User: The target is a DUF6894 domain-containing protein from Bradyrhizobium.

Target sequence: MPRYFFDLLEGDILAVDEEGLELSSLRAVQAGAAKSLADMARDAVHSFPPATGQHNMAIEVRDVCGPLMQVKFSFEVERLRA

Starting minibinder: NNEKEEILAFFKRLYRKYSDEMADLIENVPEEEADEVMKSFKKQKIALADKYLKAFEDGEMDEEKILKRAERVFAFKANMAMLRLEELANQ

Co-folded model of the target and the binder:
């Protein structure tokens, strides 16, 4: 069963996954990464002080041959009335 | 020292929280496979705690930054373990 490595990228945070997980398909990998990213983004929005600009989070999935995909979340607040 | 104790206590609370959340998933997974996932999760918890405690001791990160970053990284590691348990439960 293939082993996949999930690195978290958020601002200056890089959390490298050195252990990885065995998963049965790339579809399961993508779905799991997307769900995890959505959960973390929900918590981040709720917990952060209000700010202007962008908030970017991504999960990079690797296998033994290297990077396979990135699942990205981008959140932006634009104030239209000062 | 008080800050080091708070950091270690925080990791213990995170580990307990997510292990409790995984308990229902584990019931639907063959015991040997669930044990392997949980052993890996515990090893990752230990490694993260050691990494951030060292960063604190070396003056690279303060307690507040460690707790915020640790919560996110550990939640992520827990979500990956839960993904594996869910996959095993559906096979």
């Amino acid at each position: 069963m293939p082993r996949y490595f999930f690195d978290l990228l958020e601002g200056d945070i890089l959390a490298v996954d050195e252990e990885g997980l065995e998963l049965s398909s790339l579809r399961a990998v993508q779905a799991g990464a997307a769900k995890s990213l959505a959960d973390m983004a929900r918590d981040a929005v709720h917990s952060f002080p209000p700010a202007t600009g962008q908030h970017n989070m991504a999960i990079e999935v690797r296998d033994v041959c290297g990077p396979l995909m990135q699942v990205k979340f981008s959140f932006e607040v634009e104030r239209l009335r000062a | 020292n008080n800050e080091k104790e708070e950091i270690l206590a925080f990791f213990k609370r995170l580990y307990r929280k997510y292990s409790d959340e995984m308990a229902d998933l584990i019931e639907n997974v063959p015991e040997e496979e669930a044990d392997e996932v949980m052993k890996s999760f515990k090893k990752q918890k230990i490694a993260l705690a050691d990494k951030y405690l060292k960063a604190f001791e070396d003056g690279e990160m303060d307690e507040e930054k460690i707790l915020k970053r640790a919560e996110r990284v550990f939640a992520f590691k827990a979500n990956m373990a839960m993904l594996r348990l869910e996959e095993l439960a559906n096979q």

Model: Every structure and binding effect discussed here is computed, not measured.

User: Should K65P, R72Q and M80Y go into the affinity-maturation round?

Model: No, they are predicted to undermine binding. All lie in the binder's third helix, where Lys65 and Arg72 form salt bridges with target Asp12 and Glu10, and Met80 rests against target Phe6 and Leu21. The variant has no reliable bound structure. Proline may disrupt the helix, but this trial cannot single it out. The start remains the working design.

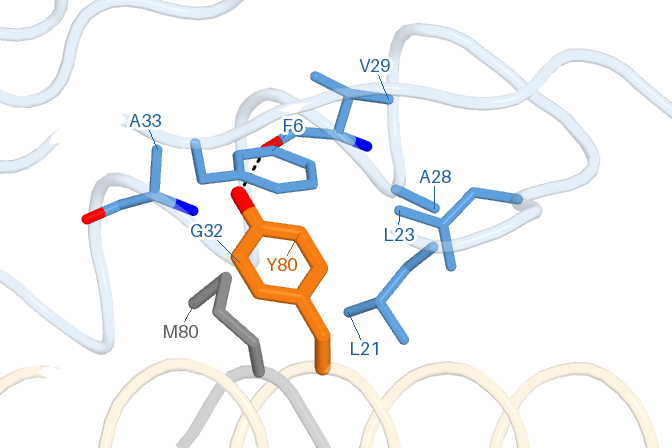
M80Y near target Phe6, Leu21 and Leu23, with the old side chain gray, the new one orange and target residues blue. Here and below, any dashes link polar atoms that lie close in one sampled model; some don't hold up in repeat predictions, and the text doesn't count them.

User: How would a binder carrying R72V and R84I fare?

Model: Likely on par with the working design, which stays. Val72 gives up the bridge to target Glu10. In the same helix, Ile84 trades a hydrogen bond to the target's Glu22 backbone for contact with its Phe6, Leu21 and Leu23. The binder shifts, and the new hydrophobic packing may offset the polar losses.

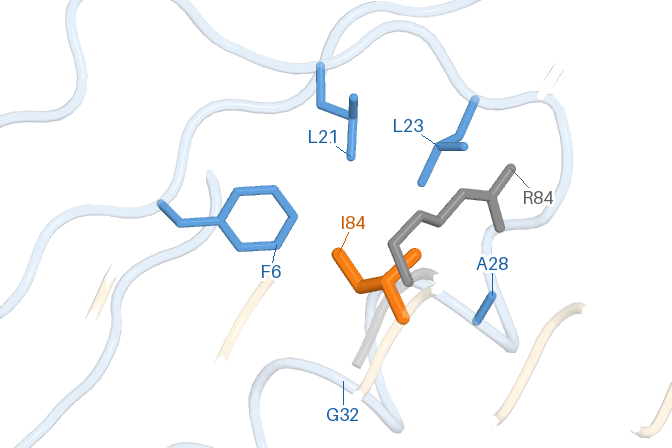
R84I near target Phe6, Leu21 and Leu23, with the old binder laid onto the new pose.

User: Before I order Q44H, R72N and Q91M, do they hurt binding?

Model: Yes, predicted binding suffers, so they are dropped. The binder's Gln44, in the second helix, only grazes target Asp17 and Glu19, and its terminal Gln91 makes no lasting contact. That leaves the loss of Arg72 as a suspect, although valine was tolerated there alongside R84I. With no dependable pose, the cause stays open.

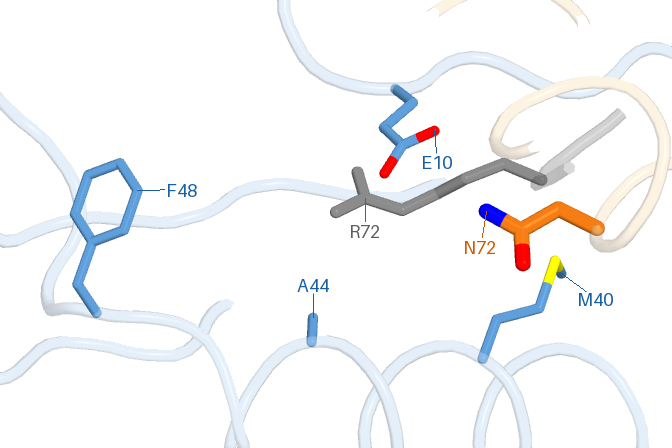
R72N near target Glu10, Met40, Ala44 and Phe48.

User: Do R72N and R84M make the binder stickier?

Model: No, it is predicted to be less sticky, and neither is kept. The edits remove the arginines that engage target Glu10 and Glu22, and no convincing complex emerges. Asn72 is common to this setback and the previous one. Its poor helix-forming tendency could matter, but it is not tested alone.

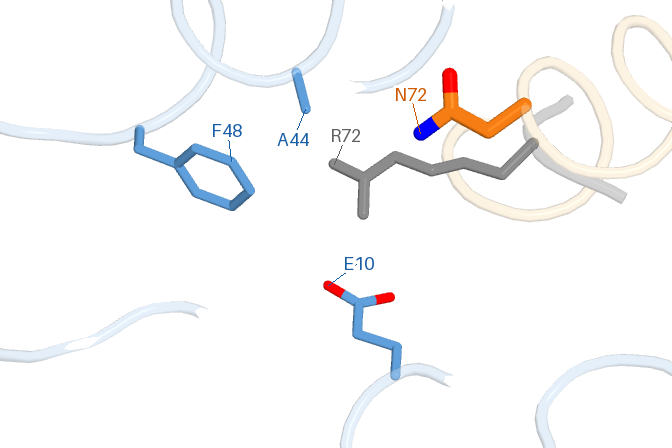
R72N near target Glu10, Ala44 and Phe48.

User: Should R69L and R84Q go into the maturation round?

Model: They are optional; predicted binding is about the same, and the working design stands. In the third helix, Leu69 loses the salt bridge to target Asp12 but still leans on target Ile13. Gln84 preserves the hydrogen bond to the target's Glu22 backbone, which needs a donor but no charge.

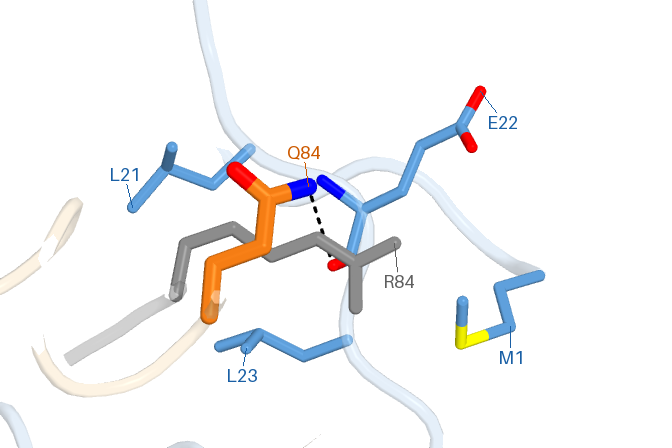
R84Q near target Leu21, Glu22 and Leu23.

User: Were the binder to carry Q44K and K65T, how would it compare?

Model: Likely level with the working design, so neither carries forward. Lys44 turns a glancing contact into a salt bridge with target Glu19, while Thr65 abandons the one with target Asp12. The changes may cancel, or both bridges may contribute little.

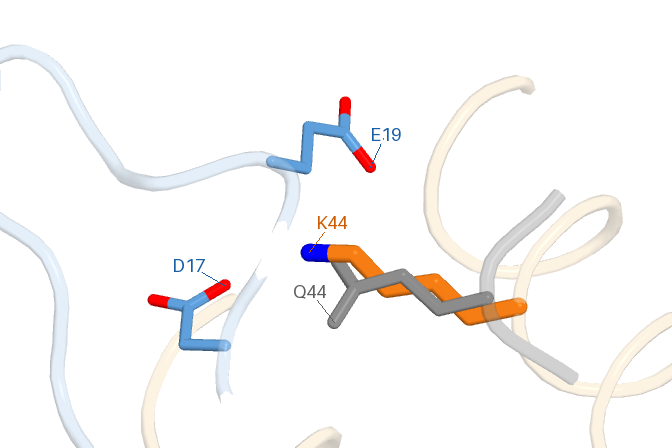
Q44K near target Asp17 and Glu19.

User: Before Q44E, K65R and L83A go on the order sheet, do they hurt?

Model: Yes, binding is expected to weaken, and they are set aside. No trustworthy pose results, so explanations are tentative. Arg65 retains its positive charge, but Glu44 puts an acid near target Asp17 and Glu19. In the third helix, Ala83 removes most of a leucine that sat against target Leu23 and Gly32. Repulsion or lost packing could be responsible.

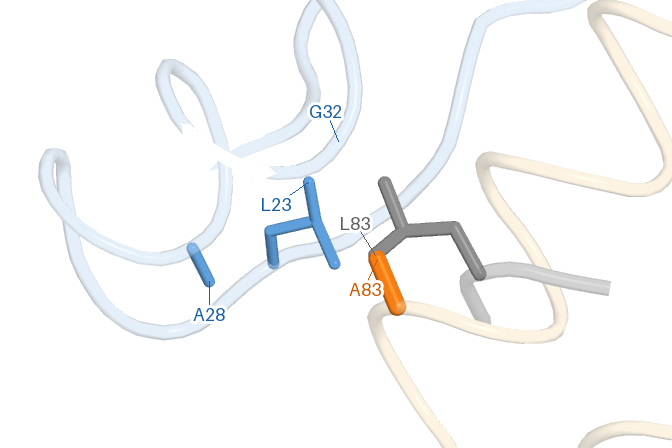
L83A near target Leu23, Ala28 and Gly32.

User: Do R72G and R84K make it stickier?

Model: No, it is modelled as about equally sticky, and the working design is unchanged. Gly72 loses the bridge to target Glu10 and merely brushes target Met40. Lys84 keeps the bond to the target's Glu22 backbone and also lies along its Leu21 and Leu23. Since even glycine passes here, neither the lost bridge nor helix preference alone explains the Asn72 results.

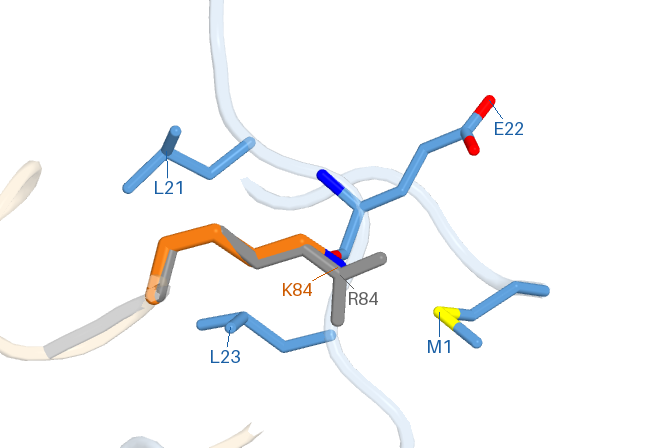
R84K near target Leu21, Glu22 and Leu23.

User: Should D20A, S40K and F76Y go into the maturation round?

Model: Yes, they seem to boost predicted binding greatly, and this becomes the working design. In the third helix, Phe76 already nestles among target Phe6, Leu8, Met40 and Ile59. Tyr76 keeps that packing, extends it to target Asp7 and Ala15, and hydrogen-bonds to the target's Phe6 backbone. In the second helix, Lys40 replaces serine's hydrogen bond to target Glu19 with a salt bridge. Position 20, in the first helix, is away from the interface before and after.

The pose shifts too: binder Arg72 bonds to the target's Met40 backbone and binder Asn79 to target Asp39, while binder Arg84 and Glu87 lose their bonds to target Glu22 and Ser24. Tyrosine plausibly suits an oily pocket with an exposed backbone partner, but the credit belongs to the set.

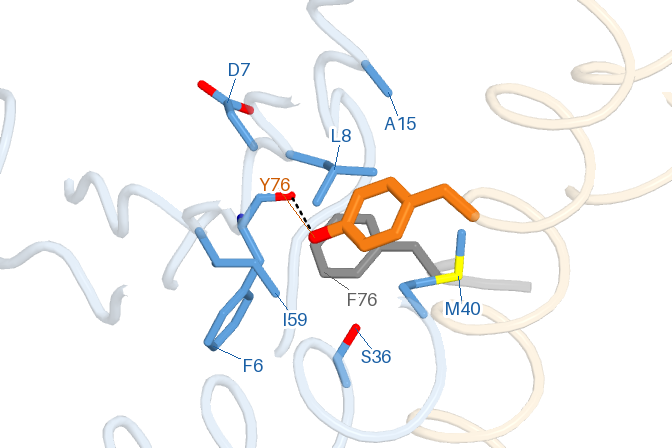
F76Y among target Phe6, Asp7, Leu8, Ala15, Met40 and Ile59.

User: How would Y76R and N79D fare against that design?

Model: Likely far worse, with no credible bound arrangement, so both are discarded. Arg76 would put a charge into the hydrophobic pocket that tyrosine fills. One helical turn away, binder Asn79 hydrogen-bonds to target Ser36 and Asp39, and aspartate would set acid against acid. Either change could be costly.

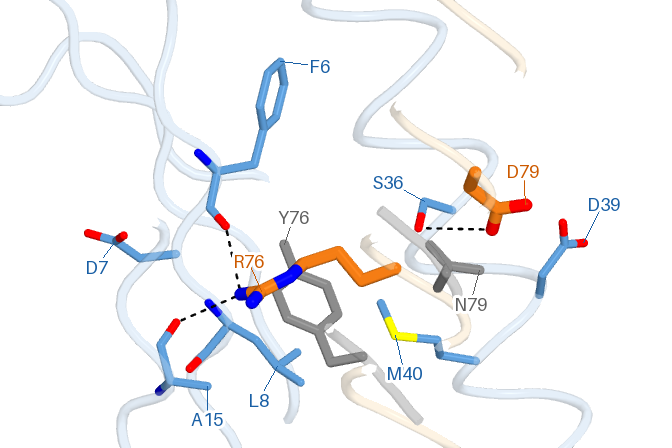
Y76R and N79D near target Phe6, Leu8, Ser36, Asp39 and Met40.

User: Before I order Y76I and L83W, do they hurt binding?

Model: Yes, predicted binding suffers badly, and the working design stays. Ile76 still touches target Phe6, Leu8, Met40 and Ile59, but cannot make tyrosine's hydrogen bond. Position 83 moves from target Leu21 to target Ala28, Ala31 and Gly32. The binder shifts, breaking its Lys40 and Arg69 bridges to target Glu19 and Asp12. A smaller anchor and a bulkier residue at 83 may together unseat the helix.

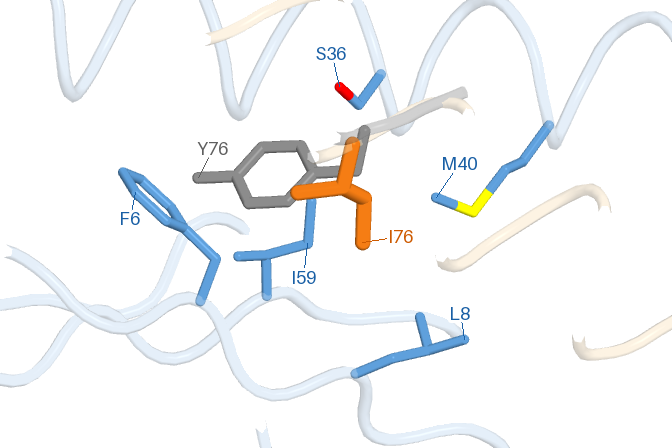
Y76I near target Phe6, Leu8, Met40 and Ile59, with the old binder laid onto the new pose.

User: Do M80L and L83F make the binder stickier?

Model: Yes, it is predicted to be stickier, and both join the working design. Leu80 leaves methionine's spot on target Phe6 and Leu21 and rests against target Asp17. Phe83 reaches target Phe6 and Gly32 as well as the Leu21 that leucine touched, and binder Glu87 gains contact with that same Leu21. The ring seems to take over the surface methionine vacates, so the edits may work as a pair.

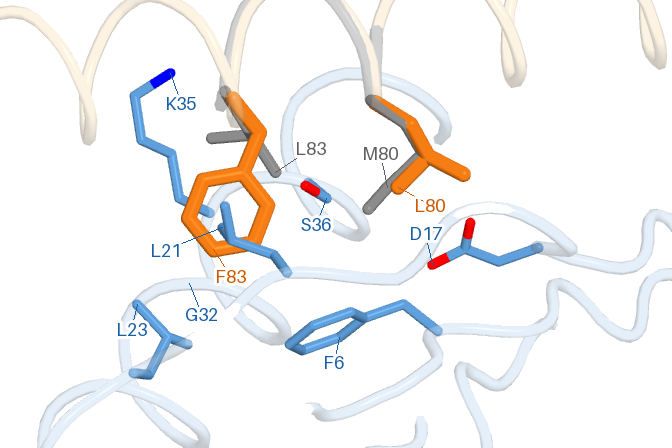
L83F and M80L near target Phe6, Asp17, Leu21 and Gly32.

User: Should R72F and E86G go into the maturation round?

Model: No, they seem to undermine predicted binding severely and are left out. Binder Arg72 now bridges to target Glu10, lies on target Ile13 and bonds to the target's Met40 backbone; phenylalanine can make neither polar contact. Further along the helix, Gly86 removes a salt bridge with target Lys35 and may loosen the fold. No reliable pose is available to separate these effects.

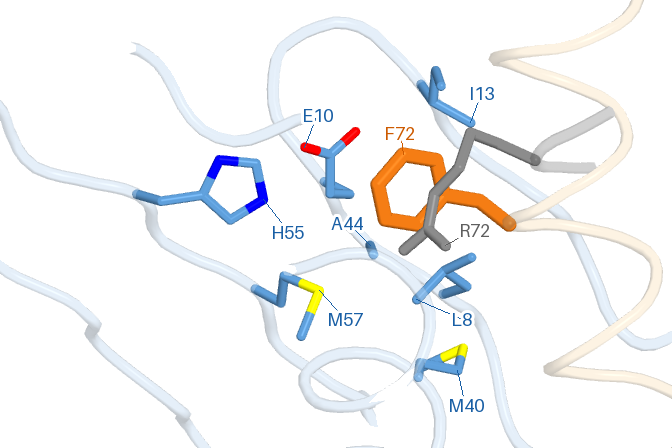
R72F near target Glu10, Ile13, Met40 and Ala44.

User: Were the binder to carry R72P and F83R, how would it fare?

Model: Likely much worse than the working design, which is retained. Pro72 only skims arginine's former partners and may kink the helix. Arg83 keeps the ring's contacts with target Phe6, Leu21 and Gly32 and adds a hydrogen bond to target Ser36, but brings charge onto an oily patch. Binder Glu87 also loses contact with target Leu21 and Leu23.

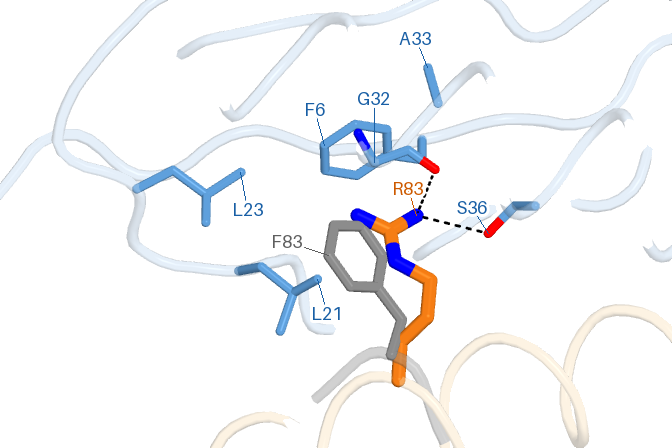
F83R near target Phe6, Leu21, Gly32 and Ser36.

User: Before Y76P and E86G go on the order sheet, do they hurt?

Model: Yes, the predicted loss is large, and neither is kept. The variant finds no convincing pose. Pro76 removes the ring and its hydrogen bond to target Phe6, and probably distorts the main binding helix. Gly86 again sacrifices the bridge to target Lys35, so its share is unknown.

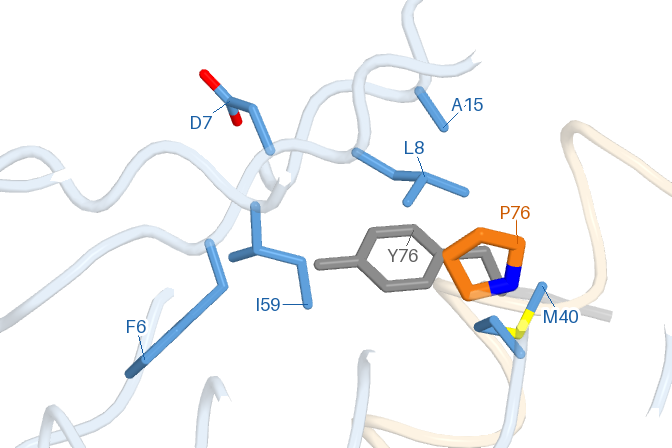
Y76P near target Phe6, Leu8, Met40 and Ile59, with the variant laid onto the earlier design's pose.

User: Do R72N and R84Y make it stickier?

Model: No, it is computed to be far less sticky, so the working design holds. Asn72 makes only faint contact with target Leu8 and Met40. Binder Arg84 now bridges to target Asp17 and bonds to the target's Gly20 backbone, whereas Tyr84 only packs against target Leu21 and Leu23. The pose shifts, taking binder Arg69 off target Asp12. Both arginines may matter more now than in the starting pose.

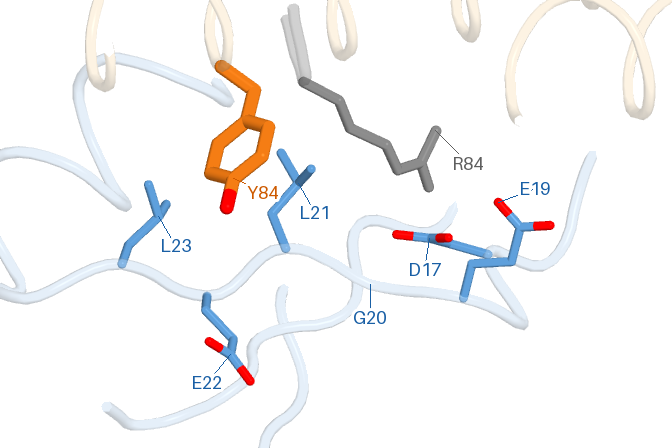
R84Y near target Asp17, Gly20, Leu21 and Leu23.

User: Should K68F and E87V go into the maturation round?

Model: Yes, they seem to boost predicted binding, and both enter the working design. Both lie in the third helix. Phe68 just brushes target Ile13, where lysine had no steady contact. Val87 touches target Leu21 and Leu23 as glutamate did, but without a charge, which probably suits those leucines better. Binder Arg69 also gains a bond to the target's Asp12 backbone, and binder Val73 meets target Ala15. Neither edit is isolated.

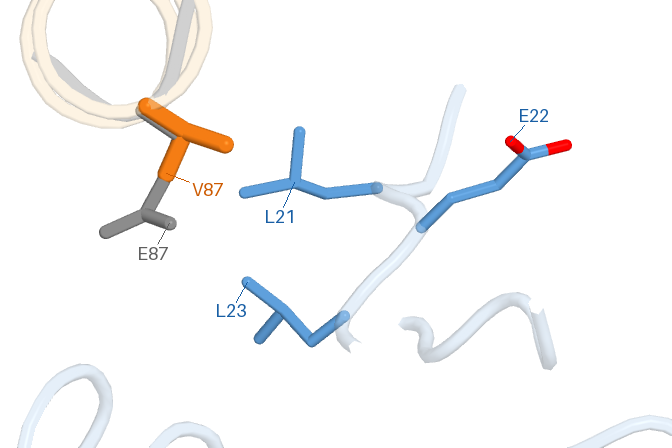
E87V near target Leu21, Glu22 and Leu23.

User: Which design is best overall, and what does this target want?

Model: The best carries D20A, S40K, K68F, F76Y, M80L, L83F and E87V. It has a confidently modelled interface and is predicted to bind far better than the start.

Final sequence: NNEKEEILAFFKRLYRKYSAEMADLIENVPEEEADEVMKKFKKQKIALADKYLKAFEDGEMDEEKILFRAERVFAYKANLAMFRLEVLANQ

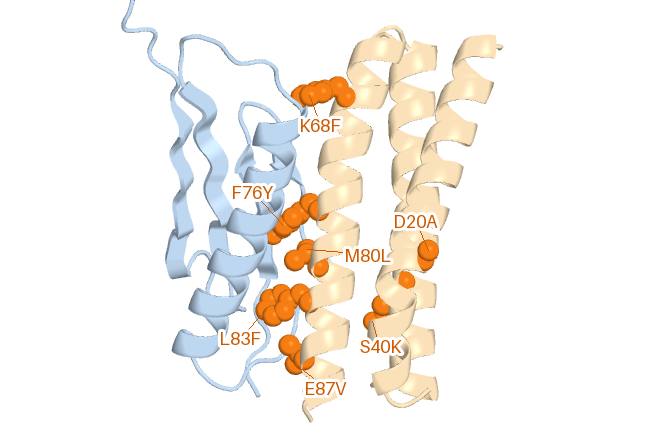
The final complex, with the target pale blue, the binder pale orange and side chains that differ from the start as orange spheres.

The predictions favor an intact third helix with a hydrophobic center. At binder position 76 they favor tyrosine, filling the pocket of target Phe6, Leu8, Met40 and Ile59 while bonding to its backbone. Phe83, paired with Leu80, and uncharged Val87 cover the patch around target Leu21.

Around that center, they favor positive side chains facing the target's acids: binder Lys40 at Glu19, Arg69 at Asp12, Arg72 at Glu10, and Arg84 at Asp17 and Glu19. Some of these are replaceable in the starting pose, but every later trial that replaces Arg72 scores much worse. Binder Asn79 supplies neutral hydrogen bonds to target Ser36 and Asp39.

The predictions disfavor proline in the binding helix, charge at 76 or 83, shrinking either of those side chains, tryptophan at 83, glycine at 86, and acids facing the target's acids. Each of these lessons comes from combined edits, so the role of any single residue remains an inference.